The starting design is a nanobody against an ArsR family transcriptional regulator from a Thermoproteota archaeon. All structures and outcomes here come from computation, and none has been checked by experiment.

Target: MNTLEKLIASTARIKILKILSKQPDMRMKDFLRKFGGKSSEAYRNLARFEKAGVITTEYGWDGNRKTRTVHLMVDRYRTQVLLRVIKILAEAENDEETLPEAKVFRR

Starting nanobody: EVQLVESGGGLVQAGESLRLSCAASGSIANANFAGWYRQPPGKQREGVAAIFGDDFTWYAESVKGRFAISKANAKNTVYLQMNSLRPEDTAVYYCKVIIGSDSYWGQGTQVTVSS

Computed backbone of the complex, before any changes:
Amino acid sequence: MNTLEKLIASTARIKILKILSKQPDMRMKDFLRKFGGKSSEAYRNLARFEKAGVITTEYGWDGNRKTRTVHLMVDRYRTQVLLRVIKILAEAENDEETLPEAKVFRR
Amino acid sequence: EVQLVESGGGLVQAGESLRLSCAASGSIANANFAGWYRQPPGKQREGVAAIFGDDFTWYAESVKGRFAISKANAKNTVYLQMNSLRPEDTAVYYCKVIIGSDSYWGQGTQVTVSS
């Protein structure tokens, strides 16, 4: 399996992509709240995306508090491909009339 | 080498529209990425809208339905149409274009939306 296939082979990673495709720049605490599951699972999957160049995490300061943020790298080709996949999947889920004209995919 | 110059920013009232232009000094027909970022006062730069190649547009949820990106290859220009502007859209807006492995940024244009 190539890198992109591996990145989308997980329900958790698909959920992460859906969250970040809507809001590509957010505080880690907001991301973890939207993710909802165990933070260790979130961090493991974010690390996979970061290794692949699809996201980056940063530390900064918000007044006297250290703030961690997560960023979807929308300008990376790999990320562009993933965003196309997420949009297609969302369109297929929402309306069968918007599916590609009843085409049968061969295996 | 390509230079990008943004224009079209300014002060507007909430609910009004602006159109930003990003003029390139060379061809952007082969750009694999063209996009707009913004930096609100005191905040990190964030992605707003992008077009991948010539055929796929992406928008952050906060602007979806209000903003529209387009790329006019014949004019070497990337546009951002901004409708139904809100005070939270106040930011410096930056254009980015990637051609091959080379990325180019504009200098930014200020957009201020008063209530």

Numbering runs sequentially along each chain, without an antibody scheme. The nanobody's CDR2 lies against the target helix bearing Q80, L83, R84 and K87, and reaches target S21 and P24. CDR1 and CDR3 meet the target loop at V74 and D75, while the framework touches target K22, D25, E58 and H71. Each candidate changes the parent, the best design so far.

## Candidate 1

Binder F33 in CDR1 rests on target V74 and D75, and K96 in CDR3 forms a salt bridge with that aspartate. What do F33->N and K96->A do together?

Result: The pair is predicted to weaken binding greatly, and no reliable pose emerges. Losing either the ring or the charge could be responsible.

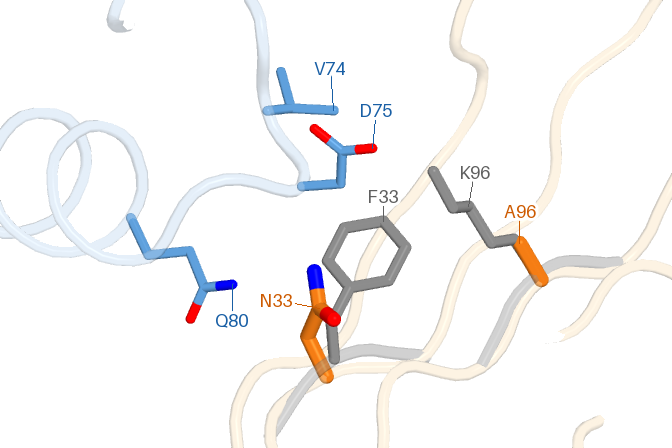
F33->N and K96->A, overlaid on the parent's pose near V74, D75 and Q80, with old side chains gray, new ones orange and target residues blue. The close-ups each come from a single predicted structure, whose polar contacts are dashed; only those that persist from model to model count as bonds in the text.

## Candidate 2

Binder N32 in CDR1 grazes target Q80, and Y59 in CDR2 grazes target S21. How do N32->F and Y59->L fare?

Result: This candidate is predicted to bind far worse, and its placement is uncertain. Such faint contacts do not explain the loss.

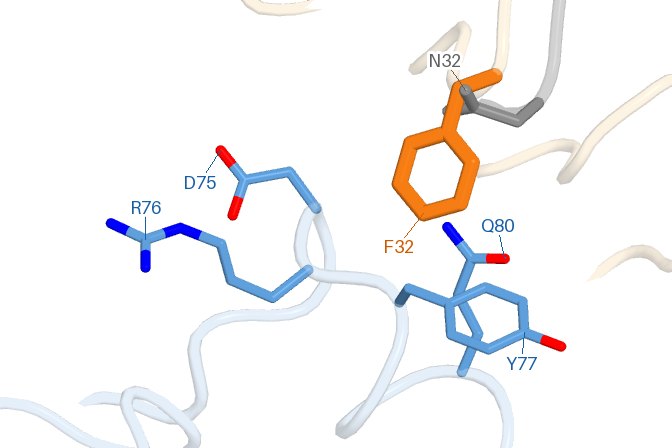
N32->F near target D75, R76, Y77 and Q80.

## Candidate 3

What happens with K96->S alone, at the lysine paired with target D75?

Result: The change is expected to hurt badly, leaving no dependable pose. Serine is short and uncharged, so the lost salt bridge is the likely cause.

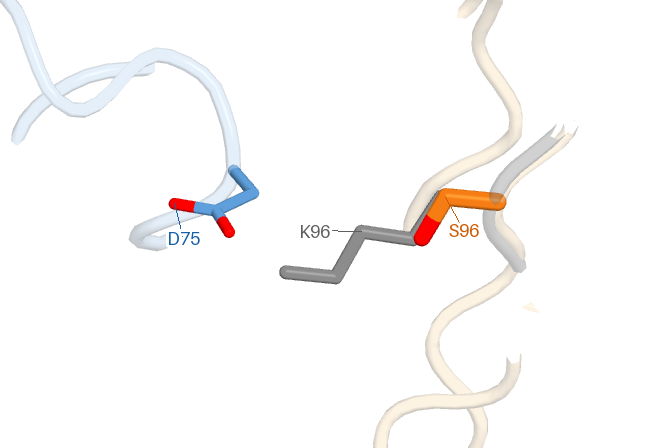
K96->S overlaid on the parent's pose beside target D75.

## Candidate 4

Binder I98 in CDR3 lies against target D75. What follows from I98->S?

Result: Binding is predicted to weaken, and the model cannot settle on a pose. Serine may be too small to cover the aspartate.

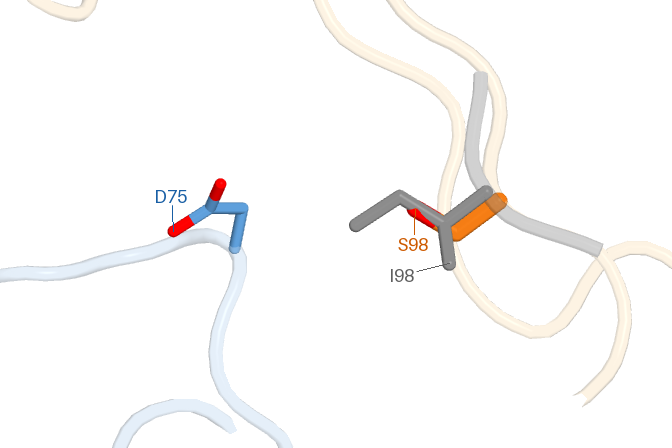
I98->S beside target D75.

## Candidate 5

Binder F56 in CDR2 rests on target L83, R84 and K87. How does F56->H compare?

Result: It is predicted to bind much worse, with no trustworthy placement. Leucine and the carbon stems of arginine and lysine offer a greasy surface, which probably suits phenylalanine better than a smaller, polar ring.

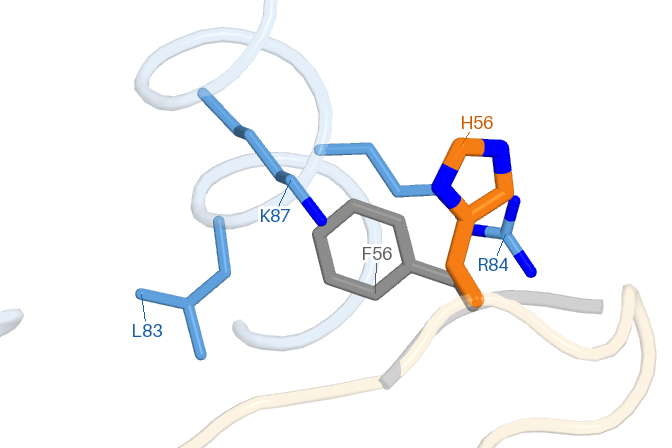
F56->H overlaid on the parent's pose with target L83, R84 and K87.

## Candidate 6

Binder A34 in CDR1 has no lasting target contact, while D55 in CDR2 forms a salt bridge with target R84. What comes of A34->L with D55->G?

Result: Predicted binding is about the same, so the parent stays. Neither new residue holds a contact, and binder F52 loses a backbone hydrogen bond with R84. Neighbouring binder D54 takes over the salt bridge, which may compensate.

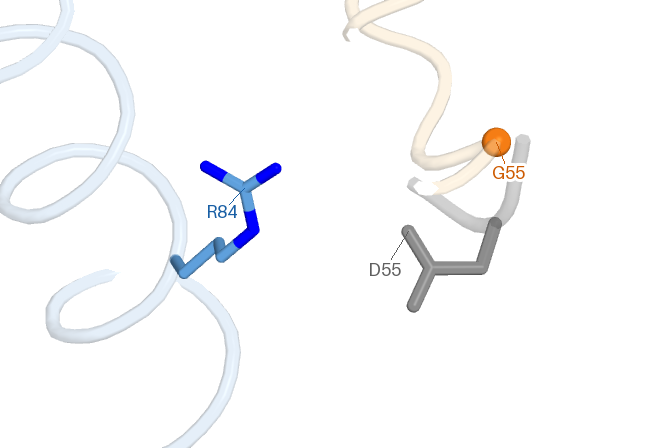
D55->G near target R84.

## Candidate 7

Besides its backbone bond with target R84, binder F52 in CDR2 presses on target Q80 and L83. What does F52->Q do?

Result: It is expected to hurt, and the pose becomes uncertain. A flexible, polar amide probably covers this helix face less well than a flat ring.

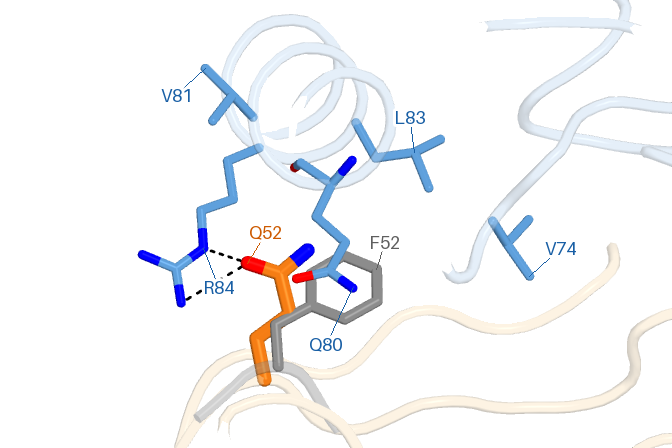
F52->Q among target V74, Q80, V81, L83 and R84.

## Candidate 8

What if F52->L, at that same helix contact, comes with Y59->P, at the residue brushing target S21?

Result: Much weaker binding is predicted, without a clear pose. Leucine may fill the space poorly, or proline may distort the backbone; the two effects cannot be separated.

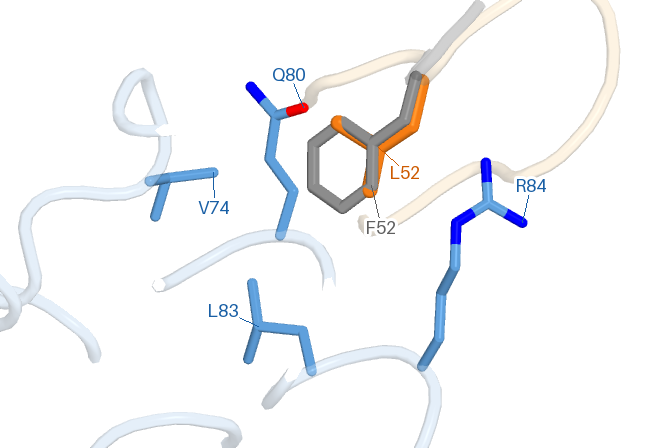
F52->L among target V74, Q80, L83 and R84.

## Candidate 9

Binder F33 sits on target V74 and D75, and D55 pairs with target R84. Where do F33->Y and D55->S lead?

Result: Together they are expected to hurt greatly, and no convincing pose is found. Candidate 6 tolerates losing D55, so suspicion falls on the added hydroxyl at 33, though serine could also contribute.

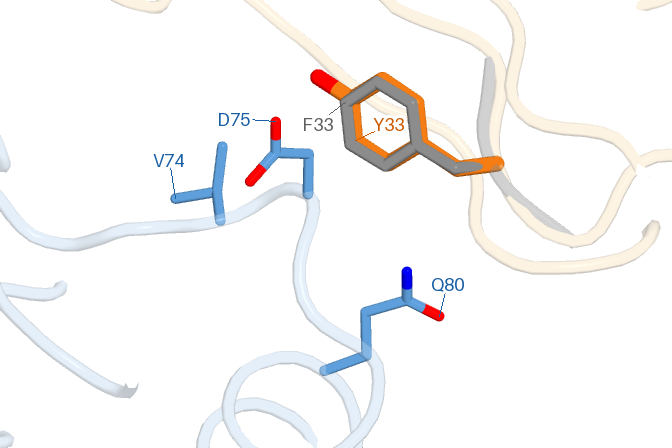
F33->Y overlaid on the parent's pose near target V74, D75 and Q80.

## Candidate 10

Binder W58 in CDR2 hydrogen-bonds to the backbone of target S21 and leans on target P24, V74 and L83. Binder I98 lies against target D75. What about W58->Y with I98->H?

Result: The pair is predicted to strengthen binding greatly, and this becomes the parent. Y58 keeps the backbone bond and nestles against S21, V74 and L83. H98 still covers D75 and adds a hydrogen bond to it. Binder F52 gains target V74 but loses its bond with R84, and binder Q44 loses its hydrogen bond to target H71. A better fit at 58 and a polar partner for D75 may both contribute.

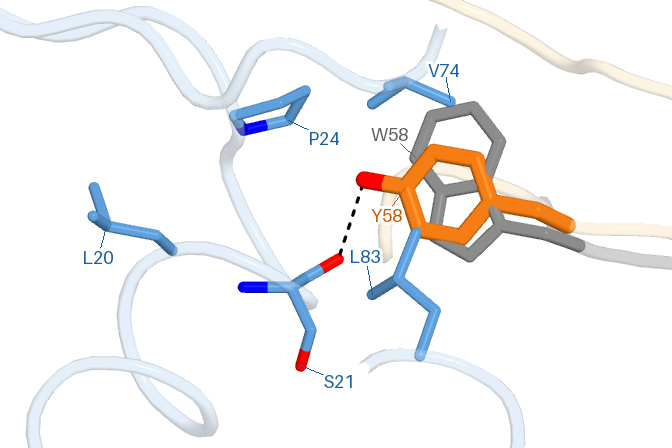
W58->Y among target L20, S21, P24, V74 and L83.

## Candidate 11

Binder F52 now touches target V74, Q80 and L83. How does F52->S fare?

Result: This candidate is predicted to bind far worse and cannot be placed reliably. Serine presumably leaves a gap where the ring bridges the target's loop and helix.

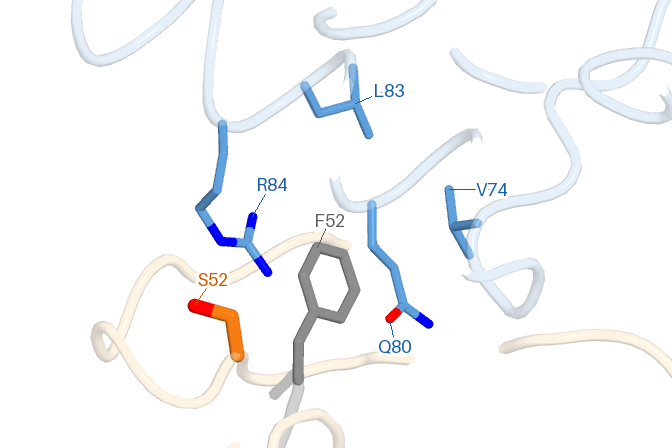
F52->S among target V74, Q80, L83 and R84.

## Candidate 12

Binder A50 in CDR2 only just reaches target V74. What is the effect of A50->R?

Result: It is expected to hurt severely, with no settled pose. There is probably too little room for a long, charged side chain beside this valine.

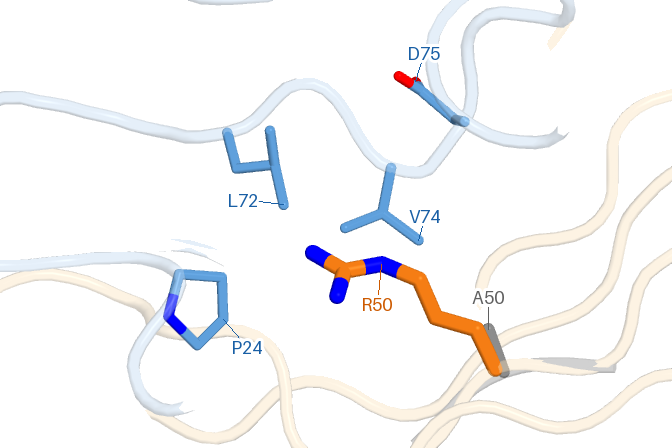
A50->R overlaid on the parent's pose near target P24, L72, V74 and D75.

## Candidate 13

Binder D55 still pairs with target R84. What does D55->G do alone in this parent?

Result: The change is predicted to strengthen binding and is carried forward. G55 makes no lasting contact, binder D54 again takes the salt bridge, and binder F52 trades target L83 for R84. Glycine may let the loop settle more comfortably. Candidate 6 differs in both its parent and A34->L, so either could explain its neutral outcome.

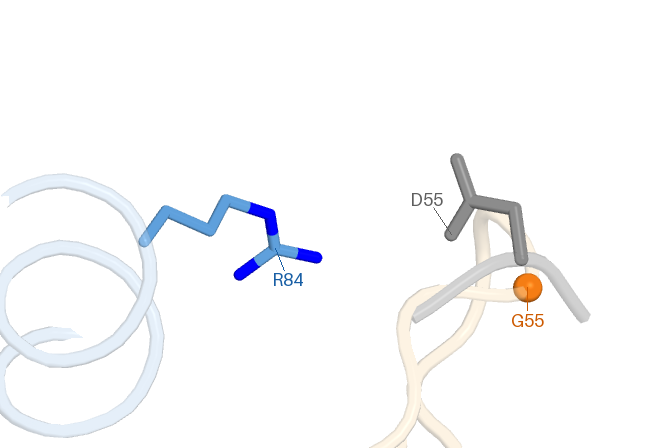
D55->G beside target R84.

## Candidate 14

Binder F33 rests on target V74 and D75, while Y58 bonds to the target S21 backbone and touches S21, V74 and L83. What happens with F33->Y and Y58->F?

Result: Binding is predicted to weaken sharply. The pose shifts, although Y33 keeps the same partners. F58 retains its packing and adds target P24, but has no hydroxyl to bond with S21. That loss is a plausible cause, yet F33->Y also appears in candidate 9, so the blame is uncertain.

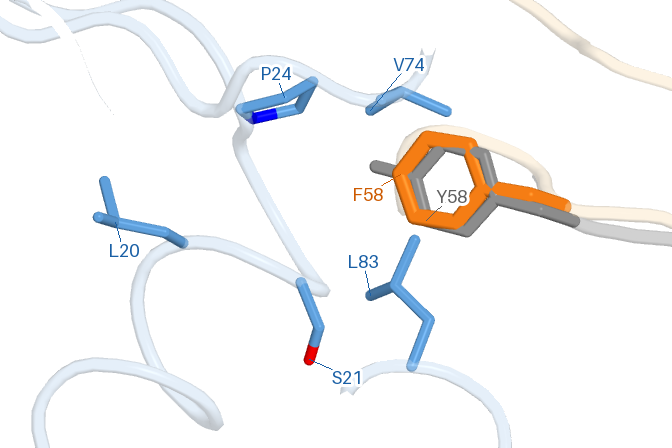
Y58->F among target L20, S21, P24, V74 and L83.

## Candidate 15

With binder Y58 bonded to target S21 and K96 paired with target D75, what do Y58->M and K96->Y bring?

Result: The pair is expected to hurt greatly, and no credible pose remains. Methionine cannot donate the hydrogen bond and tyrosine lacks the positive charge, so either may account for it.

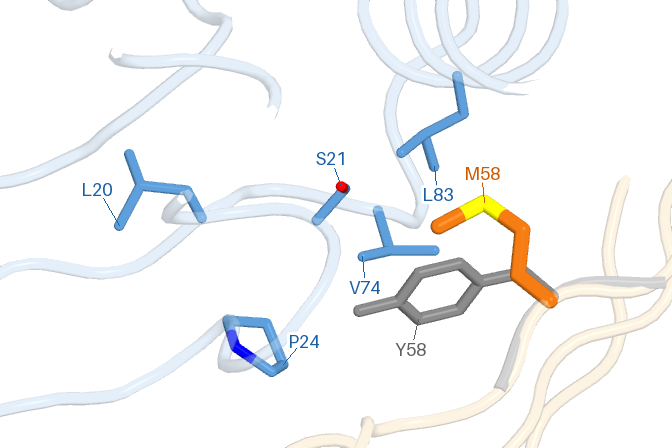
Y58->M overlaid on the parent's pose among target L20, S21, P24, V74 and L83.

## Candidate 16

Binder Y58 contacts target S21, V74 and L83, whereas S101 in CDR3 has no persistent partner. How do Y58->W and S101->R compare with the parent?

Result: This candidate is predicted to bind worse. W58 keeps the S21 backbone bond but shifts its packing from S21 to target P24, and R101 finds no steady partner. Binder F56 gains target L83, while binder A60 loses P24. This suggests tyrosine fits better, though the arginine may play a part.

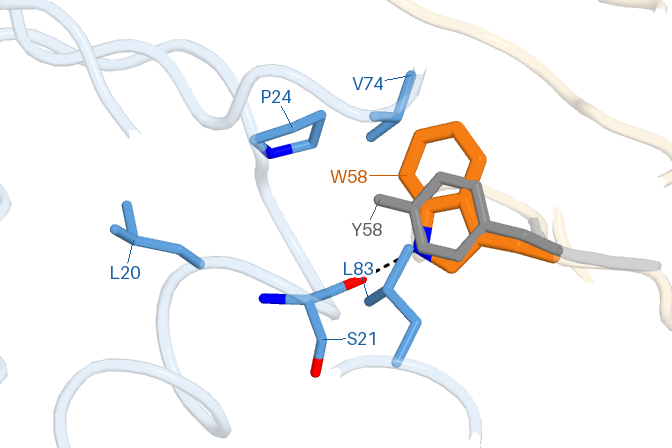
Y58->W among target L20, S21, P24, V74 and L83.

## What this target wants

The best design is candidate 13, carrying W58->Y, I98->H and D55->G. It is predicted to bind far better than the start, with moderate confidence in the modelled interface.

Final nanobody: EVQLVESGGGLVQAGESLRLSCAASGSIANANFAGWYRQPPGKQREGVAAIFGDGFTYYAESVKGRFAISKANAKNTVYLQMNSLRPEDTAVYYCKVHIGSDSYWGQGTQVTVSS

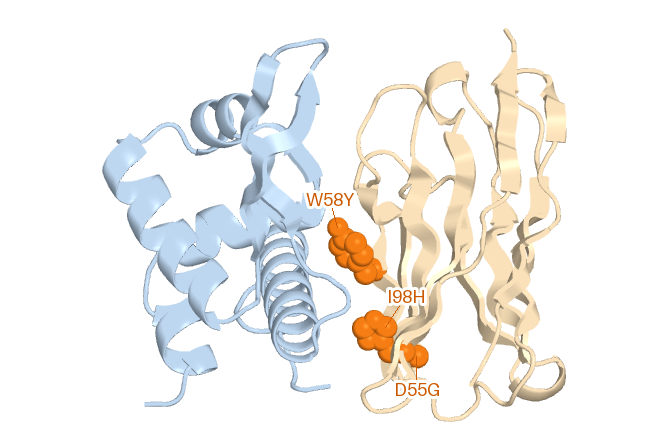
The final complex, with the target pale blue, the binder pale orange and side chains that differ from the start as orange spheres.

The predictions favor surrounding target D75 with lysine at binder 96 for a salt bridge, histidine at 98 for packing and a hydrogen bond, and phenylalanine at 33, which also covers target V74. Along the target helix from Q80 to K87, they favor phenylalanines at binder 52 and 56, with glycine at 55 and D54 pairing with target R84. Binder 58 appears to need a ring that can donate a hydrogen bond to the target S21 backbone, preferably tyrosine, although the evidence at 33 and 58 comes only from paired changes. Framework E46, G47, A60 and E61 complete the interface at target K22, P24 and D25, and remain untested.

The predictions argue against polar replacements at binder 52 or 56, serine at 98, losing the charge at 96, and a bulky, charged residue at 50.